The surface covered by the binder lay mostly along one long helix of the target, a cyclic nucleotide-binding protein from Gammaproteobacteria. It extended onto a short helix and nearby strands and loops, mixing hydrophobic side chains with charged ones. The binder was a 94-residue minibinder that met this surface with two helices.

Target sequence: MILLEKLALLRTVDIFKNVSDDLLIEVAGRTTEEYAKAGTPIVKKGDLGDILYIISSGKVAIQDGNRILATLGAKQIFGELAVLSPKPRTESVVALENCSLLKLKRFHLFEHMDVNFTISIIDALCQRIRNMAKQIDNLSRKNDQVA

Starting binder sequence: GGGSDGDRRELARRFSKAWDKGISRLSEKQSLLRLTGALSAEHEAQVASPDNSEEAREAARRTKAENARLVKRARRQHKKLEAAFDEFQDVLAQ

A model of the two together, with the target as the first chain:
């Protein structure tokens, strides 16, 4: 991918939505590409990870043991919360099909972090939290609708 | 300490603590919502199955009950998550 394509991809991700163009160009320049064949483990639960991933193409499964918790596709991010505050990975991630990924190391994310970058991340996370309230309500309605 | 330098160090410590707490609560909530969504999908498949055995009906009831418990848990945790993010926004505004 060329830098412009990396930038366009990063701009679709919620935590980067409010980040300035100048700073996001720097972040995009620090990303590396990784290819994963279908079935490849990408993230293992319990590992201390310092890499976040953005899906350029393909699909991954978020897993806990044998249970698939979610499927993520292009323009979706995973592994970011453990990068923002280092903790062991809470879920495993496996490629469901051949994937192209952008990787960003914690070091490169934080080398550009200032007050404005921090505010932009926090504002994006607050919106994610508001959206979670809608998700809870939707799941509650689905469960109440069972025949 | 007293003075301006001591106050800035305490604010930085308070922010770091609020950040780690907020991100931790967000991670827990995300995992809980993912599990709840997975069980919701599993329940929909159980209801759509043509299997009318008592074993199938019992499994569907168990999944529905577990989903209801997870939804209640998710709502309780949401208030704590909002409070944690309010705290670090307050610290950042200083």
């Amino acid at each position: 991918m060329i830098l412009l394509e990396k930038l366009a991809l990063l701009r679709t991700v919620d935590i980067f939505k409010n980040v300035s163009d100048d700073l996001l160009i720097e972040v995009a320049g620090r990303t590396t590409e990784e290819y994963a064949k279908a079935g490849t483990p990408i993230v293992k639960k319990g590992d201390l990870g310092d890499i976040l991933y953005i899906i350029s193409s393909g699909k991954v499964a978020i897993q806990d043991g044998n249970r698939i918790l979610a499927t993520l596709g292009a323009k979706q991010i995973f592994g970011e919360l453990a990068v923002l505050s280092p903790k062991p990975r809470t879920e495993s991630v496996v490629a469901l099909e051949n994937c192209s990924l952008l990787k960003l190391k914690r070091f490169h994310l934080f080398e550009h972090m200032d007050v404005n970058f921090t505010i932009s991340i926090i504002d994006a996370l607050c919106q994610r939290i508001r959206n979670m309230a809608k998700q809870i309500d939707n799941l509650s309605r689905k469960n109440d609708q069972v025949a | 300490g007293g003075g301006s330098d001591g106050d800035r160090r305490e604010l930085a410590r308070r922010f770091s603590k609020a950040w780690d707490k907020g991100i931790s609560r967000l991670s827990e909530k995300q995992s809980l919502l993912r599990l709840t969504g997975a069980l919701s999908a599993e329940h929909e498949a159980q209801v759509a199955s043509p299997d009318n055995s008592e074993e199938a009906r019992e499994a569907a009831r168990r999944t529905k009950a577990e989903n209801a418990r997870l939804v209640k848990r998710a709502r309780r945790q949401h208030k704590k998550l909002e409070a944690a993010f309010d705290e670090f926004q307050d610290v950042l505004a200083q």

The structures and binding effects described here, however plausible, were computed rather than measured. Each candidate was made by mutating the working design, meaning the best binder so far, and replaced it only if it ranked higher.

The R34M candidate's affinity was estimated to be far lower than that of the starting design. On the binder's first helix, R34 had rested against target I62, L69 and A70 and formed a salt bridge with target E91. Methionine is uncharged and lacks arginine's broad, flat tip, but without a reliable model of the complex it was unclear which difference mattered.

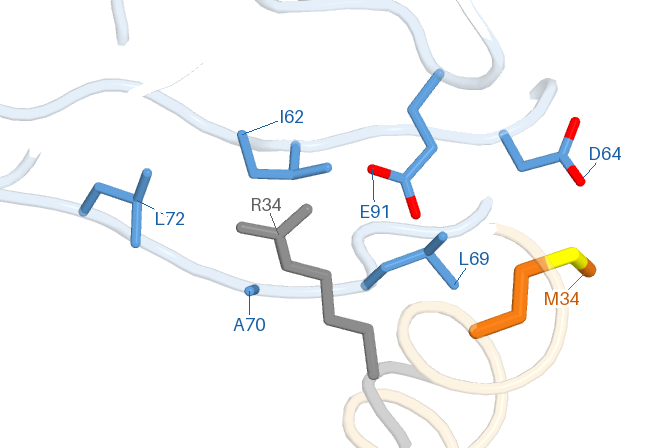
R34M laid onto the earlier pose, with the old side chain gray, the new one orange and target residues, including I62, L69 and E91, blue. Only one of the repeated predictions is pictured each time, with dashes for its possible hydrogen bonds; the description keeps to bonds found in a majority of the models.

Together, L33S, A38I and V71N were predicted to be highly unfavorable for binding. Binder L33 had touched target M132, Q135 and I136, A38 had met target L69, and V71 had covered target L139 and S140. The candidate could not be placed with confidence. Making two hydrophobic contacts polar was a plausible cause, as was crowding at position 38.

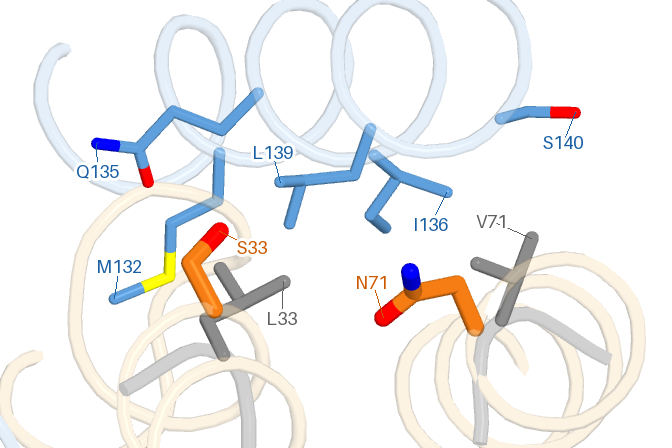
L33S and V71N laid onto the earlier pose, beside target M132, Q135, I136, L139 and S140.

Compared with the working design, L39W came out equivalent in predicted binding. The first-helix leucine had only grazed target R67, whereas tryptophan lay against it. Elsewhere, binder N67 gained contact with target N143 and binder F85 lost target C126. The extra bulk brought no net benefit, and leucine stayed.

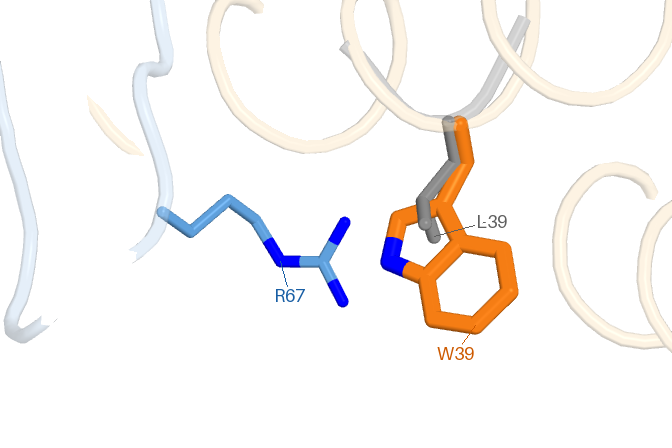
L39W beside target R67.

With A74W introduced, the binder's predicted affinity fell sharply. A74, on the second helix, had sat against target I136, and the candidate had no dependable bound structure. An alanine that touches its partner often marks a place where the backbones come close, so tryptophan probably lacked room.

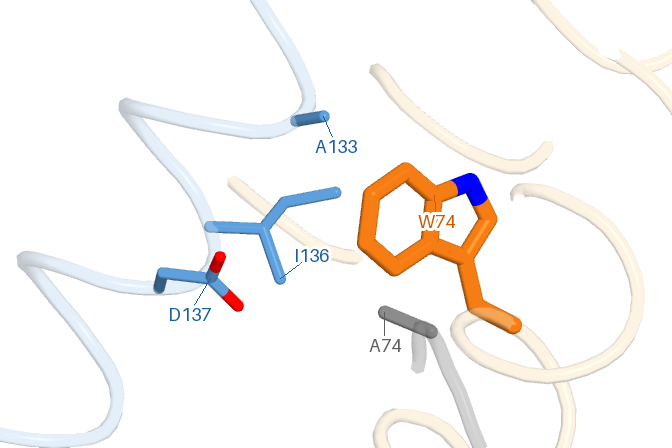
A74W with target A133, I136 and D137.

For K64H, A74K and R75K, the computed consequence for complex formation was a loss. Binder K64 had made a backbone hydrogen bond to target N143, A74 and R75 had both touched target I136, and R75 had paired with target D137. None of the replacements held a steady contact, and binder K29 and H43 also lost theirs, although L39 reached target R67. No single mutation could be blamed.

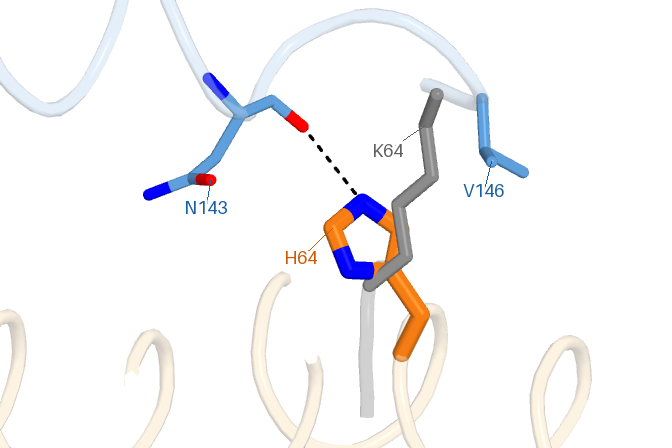
K64H with target N143 and V146.

In the model, N67V appeared to leave the binder better at binding the target. On the second helix, asparagine had scarcely reached target N143, while valine settled against it, and binder E44 gained contact with target K142. A compact nonpolar side chain can fit against the carbon atoms of a polar residue, which may explain the gain. N67V entered the working design.

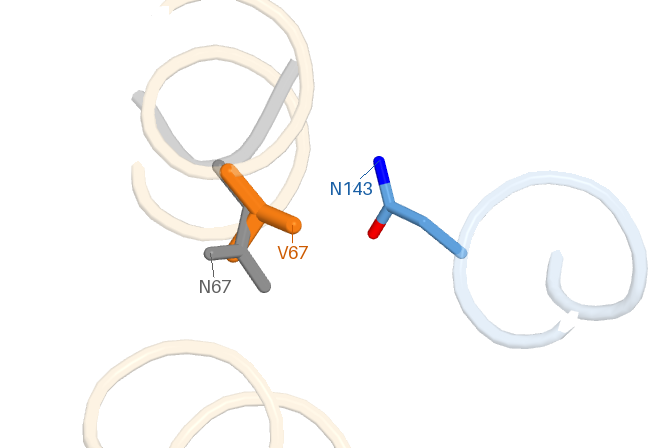
N67V beside target N143.

The candidate with I23M, L26P and R75L had an estimated affinity far below that of the working design. Binder I23 had covered target L81, L84 and S85, L26 had touched target L81, L125 and M132, and R75 had engaged target I136 and D137. No trustworthy pose emerged. Proline interrupts a helix's backbone hydrogen bonds, making L26P a likely culprit, though it was not tested alone.

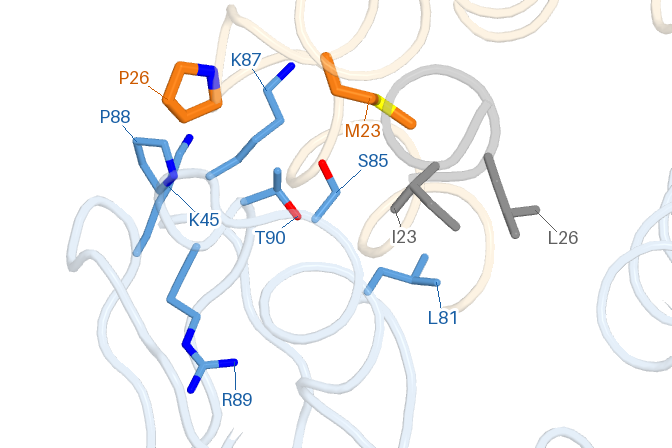
I23M and L26P laid onto the earlier pose, near target residues including L81, S85 and K87.

F88L was predicted to be favorable for binding. Near the end of the second helix, leucine touched target I122, as phenylalanine had. Binder L35 gained contact with target R67, while binder L92 lost target I122. The smaller side chain may have fitted more comfortably, but the contacts offered no clear explanation. F88L was carried forward with N67V.

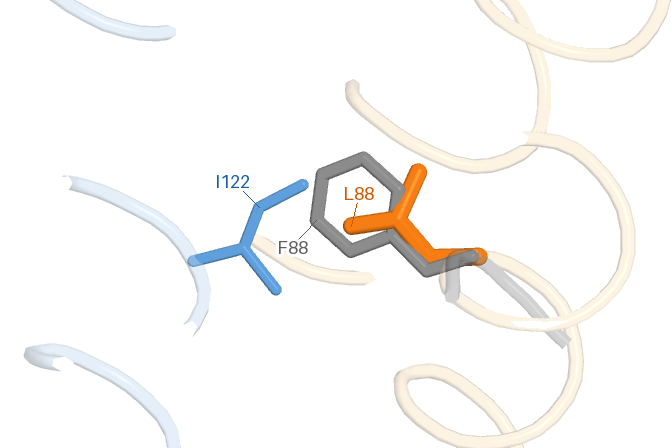
F88L beside target I122.

Set against this working design, F85N ranked far worse in predicted binding. The second-helix phenylalanine had lain on target L125 and I129, whereas asparagine made no lasting contact. The binder shifted, separating its R34 from target A70 and its L35 from target R67 and L69. A short polar side chain apparently could not hold this hydrophobic patch.

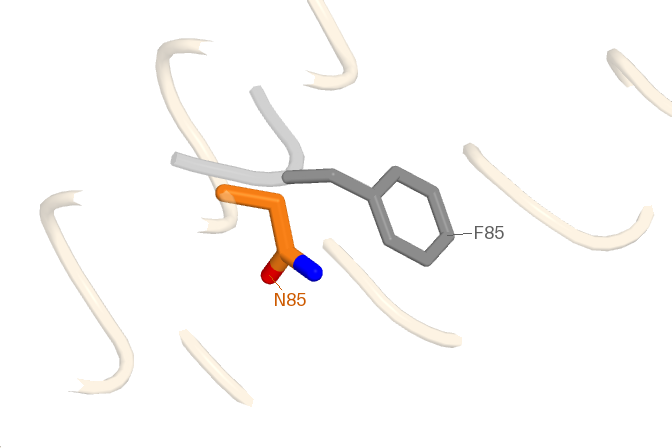
F85N, with the old binder laid onto the new pose and no target residue close enough to draw.

With F85V, L88K and Q89F introduced, modelled affinity fell. Valine gave up the packing on target L125 and I129, only brushing C126 and I129. Lysine lost target I122, and binder L92 lost target I119. F89 pressed on target I122 and C126, which glutamine had hardly reached, and binder W19 gained target I121, but these additions apparently did not compensate.

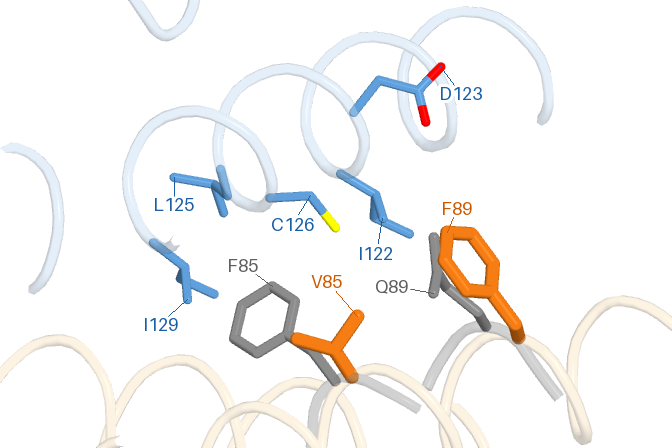
F85V and Q89F with target I122, D123, L125, C126 and I129.

L26M made no appreciable difference to predicted complex formation. Methionine kept the first-helix leucine's contacts with target L81 and L125 and exchanged target M132 for R128 and I129, while binder H78 picked up M132. One flexible hydrophobic side chain seemed able to stand in for another, and the working design kept leucine.

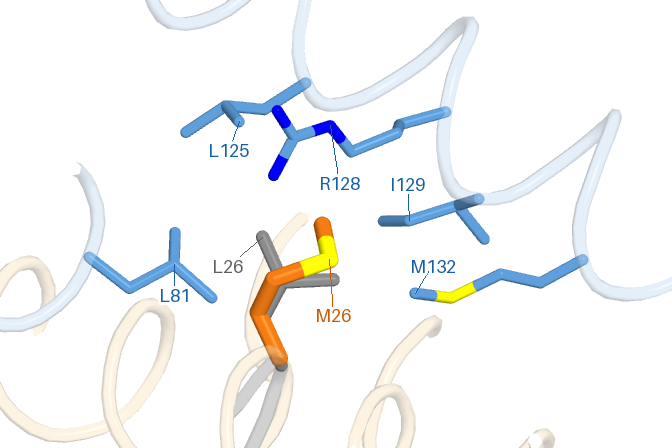
L26M among target L81, L125, R128, I129 and M132.

In the model, F85M left the binder no better or worse at binding. Methionine retained target I129 and touched C126 in place of L125. Binder Q30 gained a hydrogen bond to target R128, while binder L35 and V71 lost target R67 and L139, respectively. F85 stayed, but the result suggested that hydrophobic reach mattered more here than an aromatic ring.

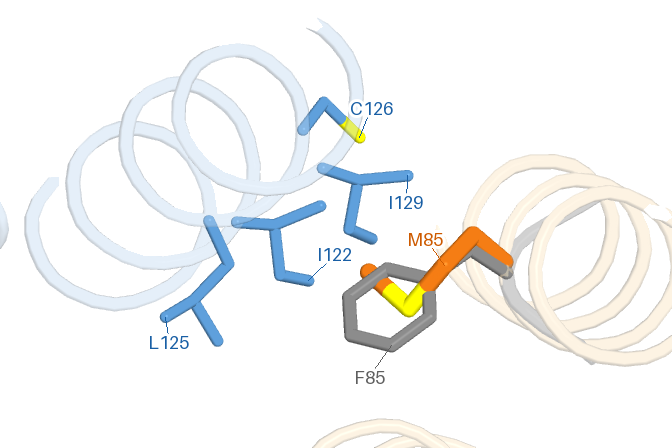
F85M with target I122, L125, C126 and I129.

The S40Y candidate's affinity was estimated to be close to that of the working design. The first-helix serine had just skimmed target L139 and K142, whereas tyrosine covered both, along with N143 and V146. Binder Q30 also bonded to target R128. However, binder E44 lost its salt bridge with target K142, and binder K29 lost target I136. Gains and losses may have cancelled, and serine remained.

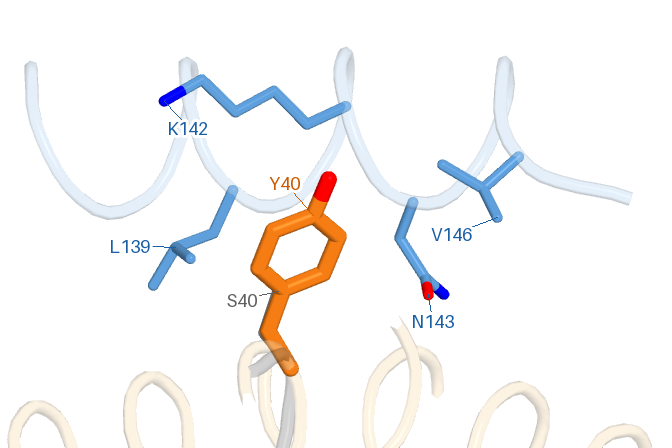
S40Y with target L139, K142, N143 and V146.

R75Q was predicted to be neutral for binding. Arginine had leaned on target I136 and formed a salt bridge with D137, while glutamine only grazed these and S140. Binder Q30 again bonded to target R128, and binder K29 and L35 lost target I136 and R67, respectively. R75 was kept, though its salt bridge seemed dispensable, perhaps because water competes for such charges.

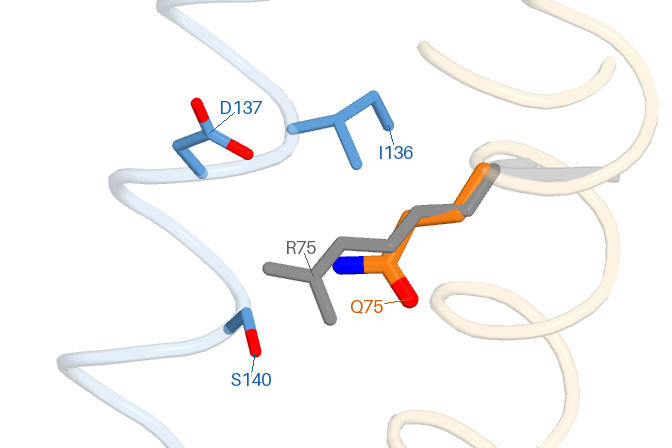
R75Q with target I136, D137 and S140.

Relative to the working design, K29E, R34W and N52D together came out better in predicted binding. On the first helix, E29 kept lysine's contact with target M132 but not I136. W34 covered target I62, L69 and A70, as arginine had, and lay against E91 without a salt bridge. Binder position 52, in a loop, had no steady contact before or after, and binder H78 gained target M132. This comparison could not apportion the credit, and all three mutations were carried forward.

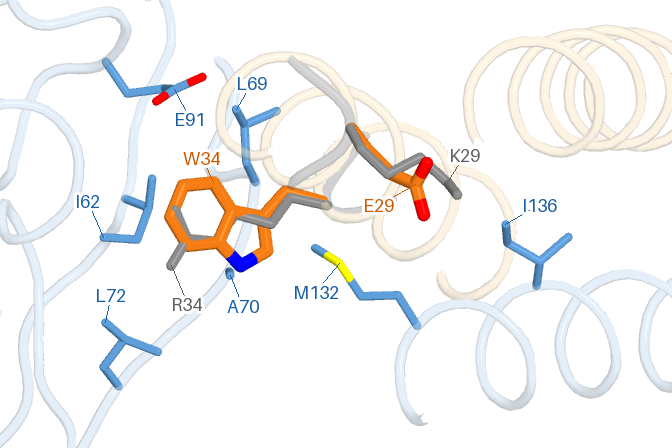
R34W and K29E with target residues including I62, L69, E91, M132 and I136.

With R75K, L81A and F85R introduced, computed affinity dropped steeply. K75 kept the salt bridge with target D137 but lost I136 and S140. Binder A81 gave up target I129 and barely reached C126, while R85 left target L125 and I129 for I122 and a salt bridge with D123. The pose moved, and binder L26 traded target L81 and M132 for I129. The new charge pair apparently could not replace the lost hydrophobic packing.

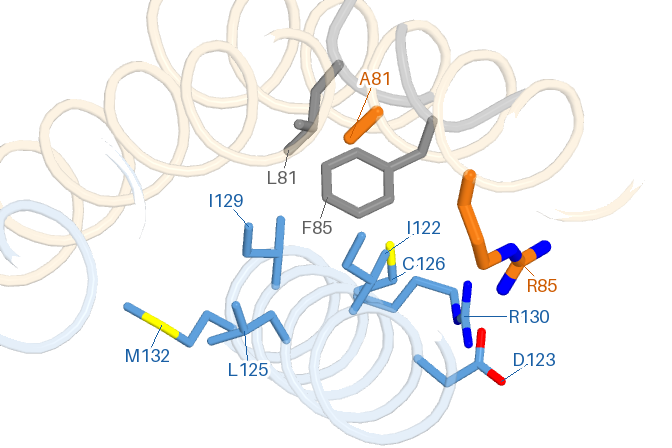
F85R and L81A with target residues including I122, D123, L125, C126 and I129.

For W34R, predicted complex formation was essentially unchanged, so tryptophan stayed. Arginine covered the same target I62, L69 and A70 and restored the salt bridge with E91, while binder Q30 exchanged contact with target M132 for a hydrogen bond to R128. Since both residues served where methionine had not, a large side chain with a flat group may be what this site needs. The tie also suggested that the earlier gain owed something to K29E or N52D, although their contacts did not show why.

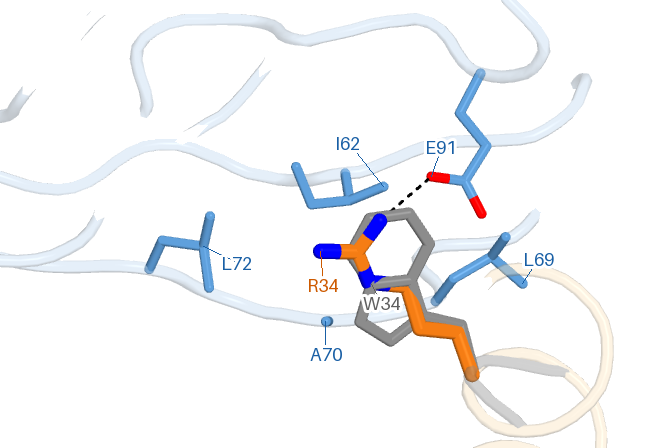
W34R with target I62, L69, A70, L72 and E91.

The best design overall carried K29E, R34W, N52D, N67V and F88L. It was predicted to bind far better than the start, and its interface was modelled with confidence.

Final binder sequence: GGGSDGDRRELARRFSKAWDKGISRLSEEQSLLWLTGALSAEHEAQVASPDDSEEAREAARRTKAEVARLVKRARRQHKKLEAAFDELQDVLAQ

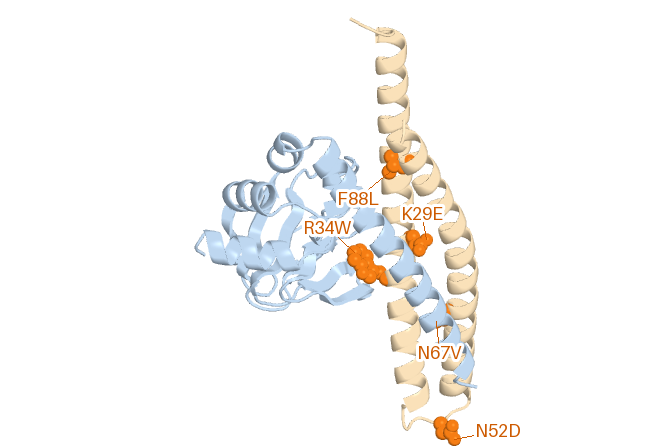
The whole final complex, with the target pale blue, the binder pale orange and side chains that differ from the start as orange spheres.

Against this target, the predictions favored hydrophobic coverage of the long helix. Binder position 85 needed a long nonpolar side chain, phenylalanine or methionine, against target I129. Position 26 accepted leucine or methionine against target L81 and L125, leucine was preferred to phenylalanine at 88, and valine to asparagine at 67. Beside target I62, L69 and E91, position 34 suited tryptophan or arginine, while small alanine suited position 74, facing target I136. The predictions also favored keeping binder I23, L33, V71 and L81 and adopting E29 and D52, although these positions were only changed in combinations.

The changes to avoid, by the same predictions, were polar residues at 85, bulk at 74, methionine at 34 and, probably, proline within the first helix. Larger aromatic side chains at 39 and 40 added contact without improving expected affinity, and the salt bridges at 34 and 75 appeared less important than well-fitted packing.